Engineer: The target is a DUF4279 domain-containing protein from Burkholderiales: MSESGSDRDFVSSVGLIITGAQLRPDEVTATLGMEPDECWRRGDSKRVGAELHEWGGWKKRLQRRDDRDPFSLELRLWADLLKGKVTELRCLRDAGCNLTLDCFISISGAALVEINPELQRDLSTLGIDLSFAIWASTDAG

The starting antibody Fv is: VH: QVQLVQSGAEVKKPGASVKVSCKAFGYTFTSRNIHWVRQAPGQGLEWVGWINPKSGETNYAQKFQGRVTMTRDTSISTAYMELSRLRSDDTAVYYCARRTKPVKAFDIWGQGTMVTVSS VL: DIQMTQSPSSVSASVGDRVTIACRASESIIGPLNWYQQRPGKAPQLLIYAADFLESGVPSRFSGSGSGTDFTLTINSLQPEDFATYYCQQPYSSTYTFGGGTKLEIK

The predicted pose of the binder on its target:
């Protein structure tokens, strides 16, 4: 049973985001052997409004984990999923793509996030940026 | 079980005031903010404001500034919303809702209180 | 204030269809976006929080996605109980705003 919902002390998710001006989503899918949750090409219409995507994109998110698990577990899972694909990831980068693990963290109060040297080394070998979006809520609002 | 129970329907004339109550059950009333959201017949949801039941601090949507007052009585775990100088376009169902932490979602809603403003 | 624009305002669909509902913020949201389901005559119920987390008891046919300005709610294989109105809601700014709603009707 997943943690029962929105009334939790800590919520996090980690998604793999690949962007590039010439990105072809079907080629990324084939290269990684993974289906994305969302994808688009540069120039595709955004879902709402008349704006166009300035870059191609490919996104996949791991299923949410128990809030008792350390945040680094989500990063470890991504590193493990990608460890056999270093050459494929390098090809994407050589084609002009940027690879980012998009880390969303929402907390009430304080939390500890640790990323040990082995995990840092593995992500660096894969050529993946880390981006953090941190939402710290207070009793206001 | 966690729930919010609201006062009954009200019929008011233009220019009057209405005060709706929202009683909390099954959790520590002062641990979560209470929001008020209204819905005119056939229309969408409109946020009115919130109260922190521990401190009494409030914040209201600009549209309601000067006409709405939110209060609470911690001894009976009850929040109140009072709307003054009523007009016909205030006719709506008024909901109270509990805000979660940290994602600020409304996980528990009251059943709603219909307020009808008519001549 | 951040404005939330939902589309479409209504959609007709059959049981078993896949439906996607979009919500757009007038400026980029760093924080989470929430989705609510409201059945006729009932209070809204939290469906999805923080863009893609399902609230307890919500069937797996519901999913959420998106970040920044563009968010979607997807319902795979519609069931009769899914015919309702859906609202997105942003809690990022000091003022909470809802999308205008999407009414999902049986075809």
């Amino acid at each position: 049973m997943s943690e029962s919902g929105s009334d939790r002390d800590f919520v996090s998710s980690v998604g793999l985001i690949i962007t590039g001006a010439q990105l072809r989503p079907d080629e990324v899918t084939a290269t990684l052997g993974m289906e994305p949750d969302e994808c688009w090409r540069r120039g595709d219409s955004k879902r709402v409004g008349a704006e166009l995507h300035e870059w191609g994109g490919w996104k996949k998110r791991l299923q949410r984990r128990d809030d008792r698990d350390p945040f680094s577990l989500e990063l470890r899972l991504w590193a493990d999923l990608l460890k056999g694909k270093v050459t494929e990831l390098r090809c994407l980068r050589d084609a002009g793509c940027n690879l980012t693990l998009d880390c969303f963290i929402s907390i009430s109060g304080a939390a500890l996030v640790e990323i040990n040297p082995e995990l840092q080394r593995d992500l660096s070998t894969l050529g993946i940026d880390l981006s953090f979006a941190i939402w710290a809520s207070t009793d206001a609002g | 079980q966690v729930q919010l129970v609201q006062s009954g329907a009200e019929v008011k004339k233009p220019g009057a005031s209405v005060k709706v109550s929202c009683k909390a059950f099954g959790y520590t009333f002062t641990s979560r903010n209470i929001h008020w959201v209204r819905q005119a017949p056939g229309q969408g949801l409109e946020w009115v404001g919130w109260i922190n039941p521990k401190s009494g601090e409030t914040n209201y949507a600009q549209k309601f500034q000067g006409r709405v007052t939110m209060t609470r009585d911690t001894s009976i775990s009850t929040a109140y919303m009072e709307l003054s100088r009523l007009r016909s376009d205030d006719t709506a169902v008024y909901y109270c809702a509990r805000r979660t932490k940290p994602v600020k979602a409304f996980d528990i809603w009251g059943q709603g209180t219909m307020v009808t403003v008519s001549s | 204030d951040i404005q939330m624009t939902q589309s479409p305002s209504s959609v007709s669909a059959s049981v078993g269809d896949r439906v996607t509902i979009a919500c757009r913020a007038s400026e980029s949201i760093i924080g989470p976006l929430n989705w609510y389901q409201q059945r006729p005559g009932k209070a809204p119920q939290l469906l999805i929080y923080a863009a893609d987390f399902l609230e307890s008891g919500v069937p797996s046919r519901f999913s959420g996605s998106g970040s920044g300005t563009d968010f979607t709610l997807t319902i795979n294989s519609l069931q009769p109980e899914d015919f309702a109105t859906y609202y997105c809601q942003q809690p990022y700014s000091s003022t909470y705003t809802f999308g205008g709603g999407t009414k999902l009707e049986i075809k």

Analyst: Every structure and binding effect discussed here is a computed prediction, and none is a measurement.

Engineer: Numbering sequentially along each chain, the first step is VH R98->L. This CDR-H3 arginine forms a salt bridge with target D7. How does leucine fare?

Analyst: It scores below the starting design, which remains the incumbent. No reliable pose emerges, but the likely cost is the lost charge pairing with the aspartate.

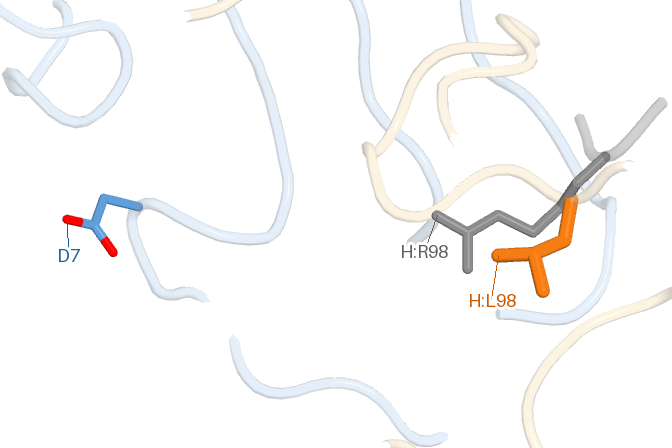
VH R98->L beside target D7, with the old side chain gray, the new one orange and target residues blue. Only one of the repeated predictions is pictured each time, with dashes for its possible hydrogen bonds; some don't hold up in repeat predictions, and the text doesn't count them.

Engineer: VH R32, in CDR-H1, also makes a salt bridge with target D7. What about R32->L?

Analyst: That scores below the incumbent too, and its placement is uncertain. This acidic target loop seems to favor positive charge from both CDRs.

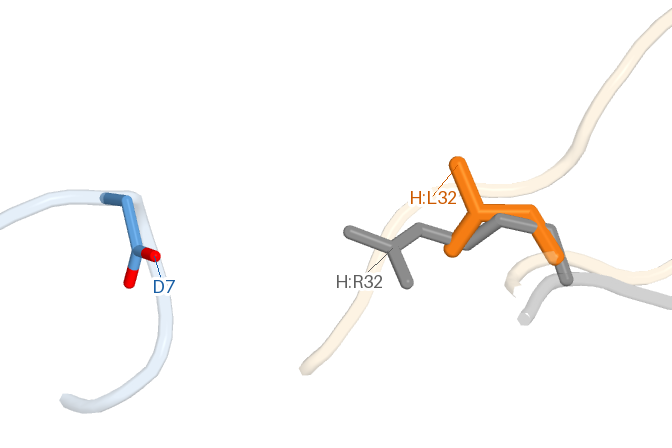
VH R32->L beside target D7.

Engineer: VL F53, in CDR-L2, rests against target V11, S13 and R64. What does F53->E do?

Analyst: The variant scores below the incumbent, with no dependable structure. Glutamate could in principle pair with target R64, but it probably cannot replace the ring's packing over V11.

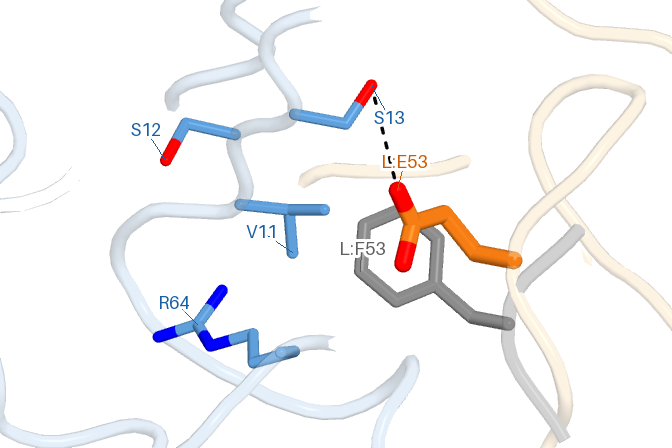
VL F53->E with target V11, S12, S13 and R64.

Engineer: Back at VH R98 and its salt bridge to target D7, how about R98->Y?

Analyst: Tyrosine scores below arginine, and the complex is unresolved. Since neither leucine nor a large hydrogen bond donor substitutes, the charge is probably what matters.

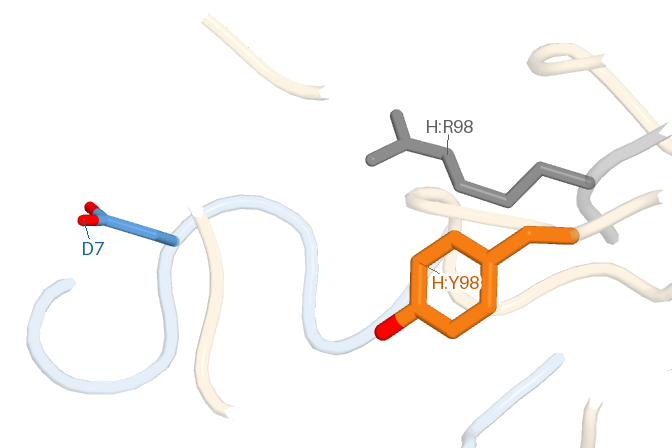
VH R98->Y beside target D7.

Engineer: VL S56, in CDR-L2, only grazes target E3, S4 and G5. What happens with S56->W?

Analyst: It scores above the starting design and becomes the incumbent. The tryptophan lies against target E3 and S4, while elsewhere VH V2 meets target E3 and VL A22 meets target R47. The broad indole likely gives the target's N-terminal loop a surface that serine is too small to offer.

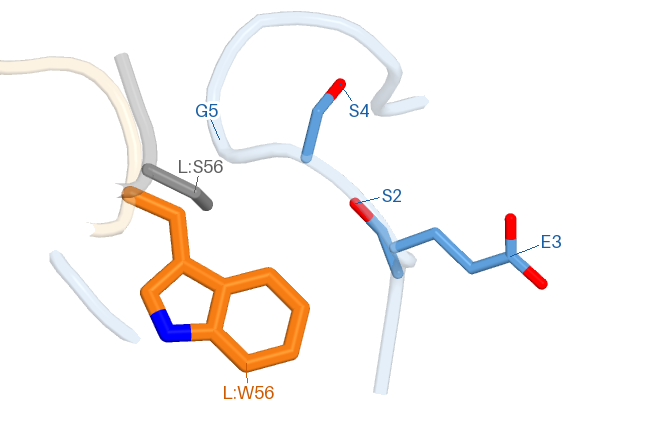
VL S56->W with target S2, E3, S4 and G5.

Engineer: With that tryptophan against target E3 and S4, what comes of VL W56->T?

Analyst: Threonine scores below the incumbent, so tryptophan stays. There is no trustworthy pose, though the result fits a need for more surface than a small hydroxyl side chain provides.

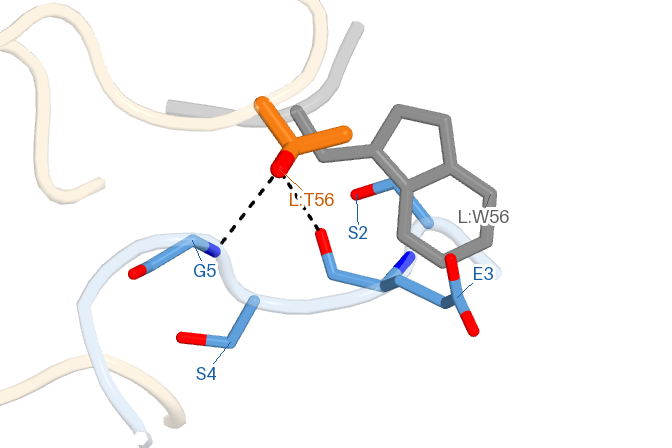
VL W56->T with target S2, E3, S4 and G5.

Engineer: The next mutation is VH V103->N, in CDR-H3, where valine nestles against target S6 and V11.

Analyst: This one scores below the incumbent, and its contacts cannot be assigned with confidence. Asparagine is similar in size but polar, and burying its amide beside target V11 would plausibly be costly.

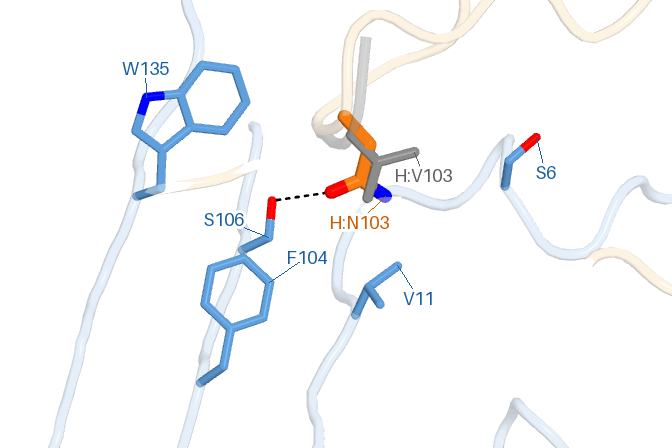
VH V103->N with target S6, V11, F104, S106 and W135.

Engineer: Framework residue VL Y49 touches target G5 and S6, and hydrogen bonds to the G5 backbone and to R8. How does Y49->M compare?

Analyst: It scores below the incumbent, without a convincing pose. Methionine is hydrophobic but lacks both the flat ring and the hydroxyl, and either loss could be responsible.

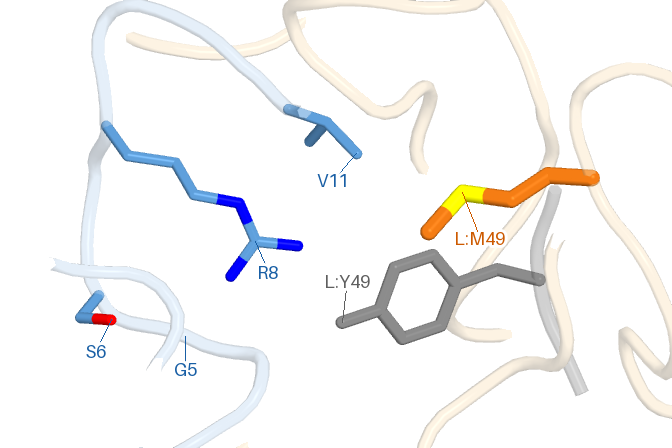
VL Y49->M with target G5, S6, R8 and V11.

Engineer: In CDR-L1, VL P32 sits against target W135. What about P32->V?

Analyst: Valine scores above proline and is carried forward. It contacts target F104 as well as W135, and VH H35 gains a hydrogen bond to the target G141 backbone. A branched hydrophobic side chain probably covers this aromatic patch on the strands better, although releasing proline's backbone constraint may also contribute.

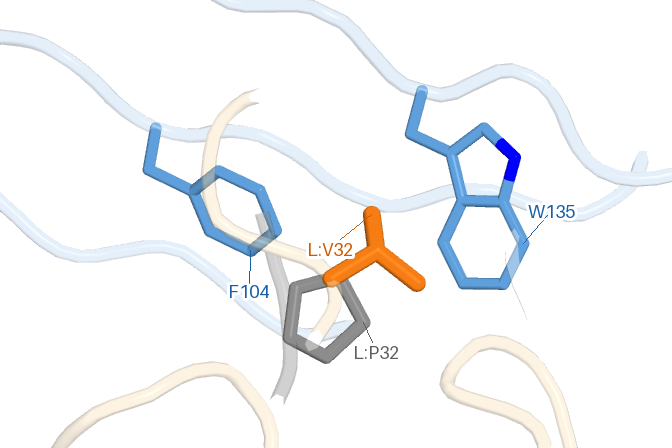
VL P32->V with target F104 and W135.

Engineer: In the incumbent, VH K101 of CDR-H3 makes a backbone-to-backbone hydrogen bond with target R8. How does K101->L do?

Analyst: It scores above the incumbent and replaces it. The backbone bond persists, VH T100 gains a hydrogen bond to target S6, and VH H35 loses its bond to target G141. The lysine's salt bridge to target D139 in the starting design is already absent before this step, so its charge may be dispensable. The contacts do not clearly explain leucine's advantage.

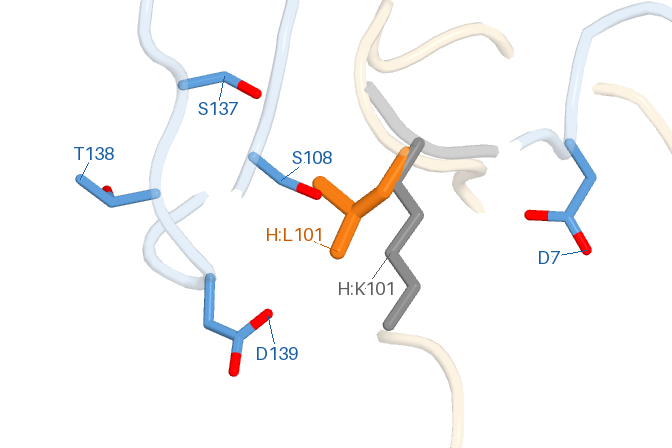
VH K101->L with target D7, S108, S137, T138 and D139.

Engineer: VL Y49 now lies against target G5, S6 and V11, still bonded to the G5 backbone. What does Y49->H give?

Analyst: A design that scores below the incumbent. Histidine hydrogen bonds to target D67 instead. New bonds join VH L101 to target D7, VL D52 to target S13 and VL L54 to target R64, but VH T100 loses its hold on target S6. Those gains apparently do not offset the contacts lost around G5 and S6.

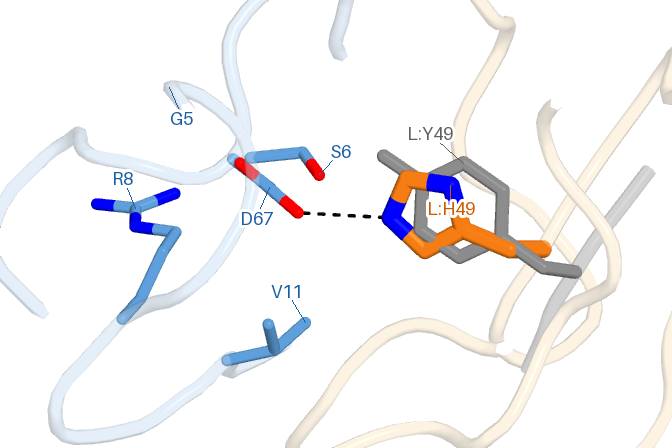
VL Y49->H with target G5, S6, R8, V11 and D67.

Engineer: And VL Y49->N, replacing the same tyrosine on target G5, S6 and V11?

Analyst: Asparagine also scores below tyrosine, and it makes no consistent target contact. VH L101 gains a backbone hydrogen bond to target D7, while VH T100 loses its bonds to target S6 and its packing on D7. Together with methionine and histidine, this suggests the site needs tyrosine's combination of reach, ring and hydroxyl.

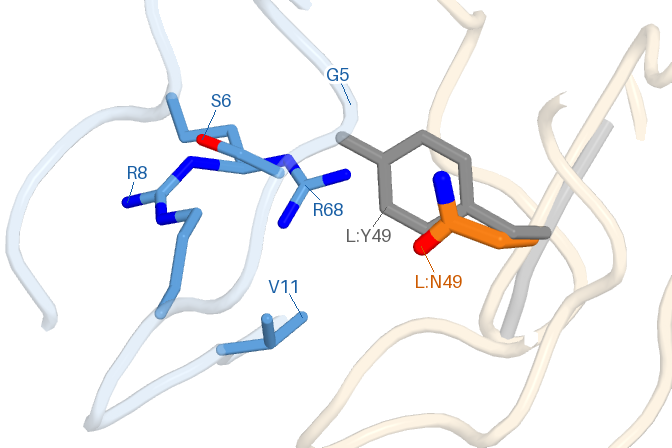
VL Y49->N with target G5, S6, R8, V11 and R68.

Engineer: VH A105, in CDR-H3, makes only glancing contact with target S6. What is the effect of A105->W?

Analyst: It scores far below the incumbent. The tryptophan lands on target W135 and D139, and the binder shifts position. VH N33, H35 and W50 give up contacts with target G141 and gain ones with D139. There is probably no room for an indole in the original arrangement, so fitting it disturbs how the target's C-terminal end is held.

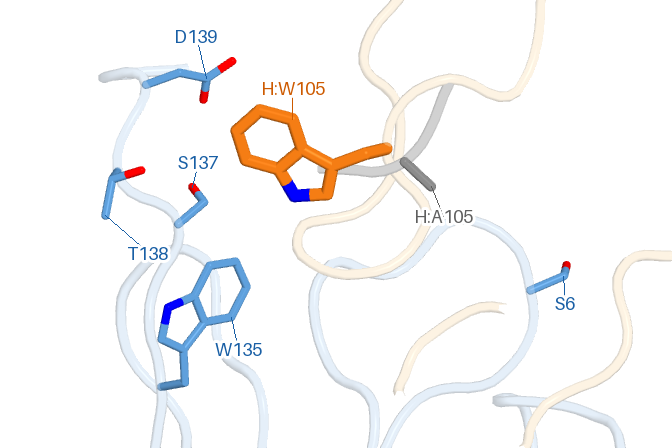
VH A105->W with target S6, W135, S137, T138 and D139.

Engineer: VL G31, in CDR-L1, just brushes target F104. How about G31->Y?

Analyst: Tyrosine scores above the incumbent and is kept. It packs against target R61, D102 and F104, and hydrogen bonds to R61 and D102. Elsewhere, the VL G66 backbone takes over from VL S65 in bonding to target E38, VL D70 gains a salt bridge with target K46, and VL I30 leaves target W135. Tyrosine likely suits this mixed surface by offering a ring to the phenylalanine and a hydroxyl to the charged residues.

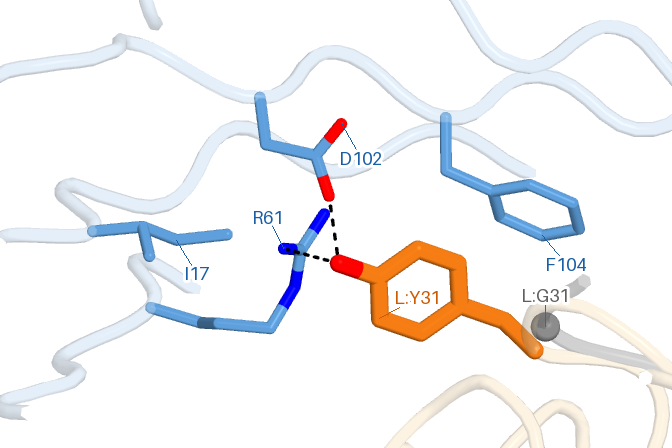
VL G31->Y with target I17, R61, D102 and F104.

Engineer: Which design ranks highest overall?

Analyst: The one carrying VL S56->W, VL P32->V, VH K101->L and VL G31->Y. It scores far above the start, and its interface is predicted with confidence: VH: QVQLVQSGAEVKKPGASVKVSCKAFGYTFTSRNIHWVRQAPGQGLEWVGWINPKSGETNYAQKFQGRVTMTRDTSISTAYMELSRLRSDDTAVYYCARRTLPVKAFDIWGQGTMVTVSS VL: DIQMTQSPSSVSASVGDRVTIACRASESIIYVLNWYQQRPGKAPQLLIYAADFLEWGVPSRFSGSGSGTDFTLTINSLQPEDFATYYCQQPYSSTYTFGGGTKLEIK

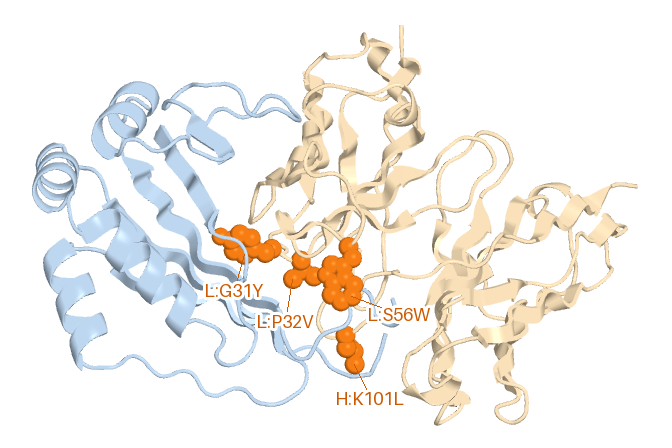
The whole final complex, with the target pale blue, the binder pale orange and side chains that differ from the start as orange spheres.

Engineer: What does this target want from a binder?

Analyst: Along the target's N-terminal loop and the strand that follows, the predictions favor aromatic and hydrophobic packing: tyrosine at VL 49, phenylalanine at VL 53, tryptophan at VL 56 and valine at VH 103. Near target D7 they favor arginine at VH 32 and VH 98, although only R32 retains that salt bridge in the final model. VH 101 holds target R8 through its backbone, with leucine preferred over lysine.

On the strand face around target F104 and W135, they favor valine at VL 32 and a tyrosine at VL 31 that also reaches target R61 and D102. The target's C-terminal end is cradled by VH N33, H35, W50 and R99 and by VL Y96, though no mutation here tests those positions.

For predicted binding, avoid neutralizing the arginines near target D7, putting polar or charged side chains against target V11, or trading the aromatics at VL 49 and 56 for smaller residues. Added bulk is favored at VL 31 and 56, but VH 105 is probably best kept small, since tryptophan there shifts the modelled complex.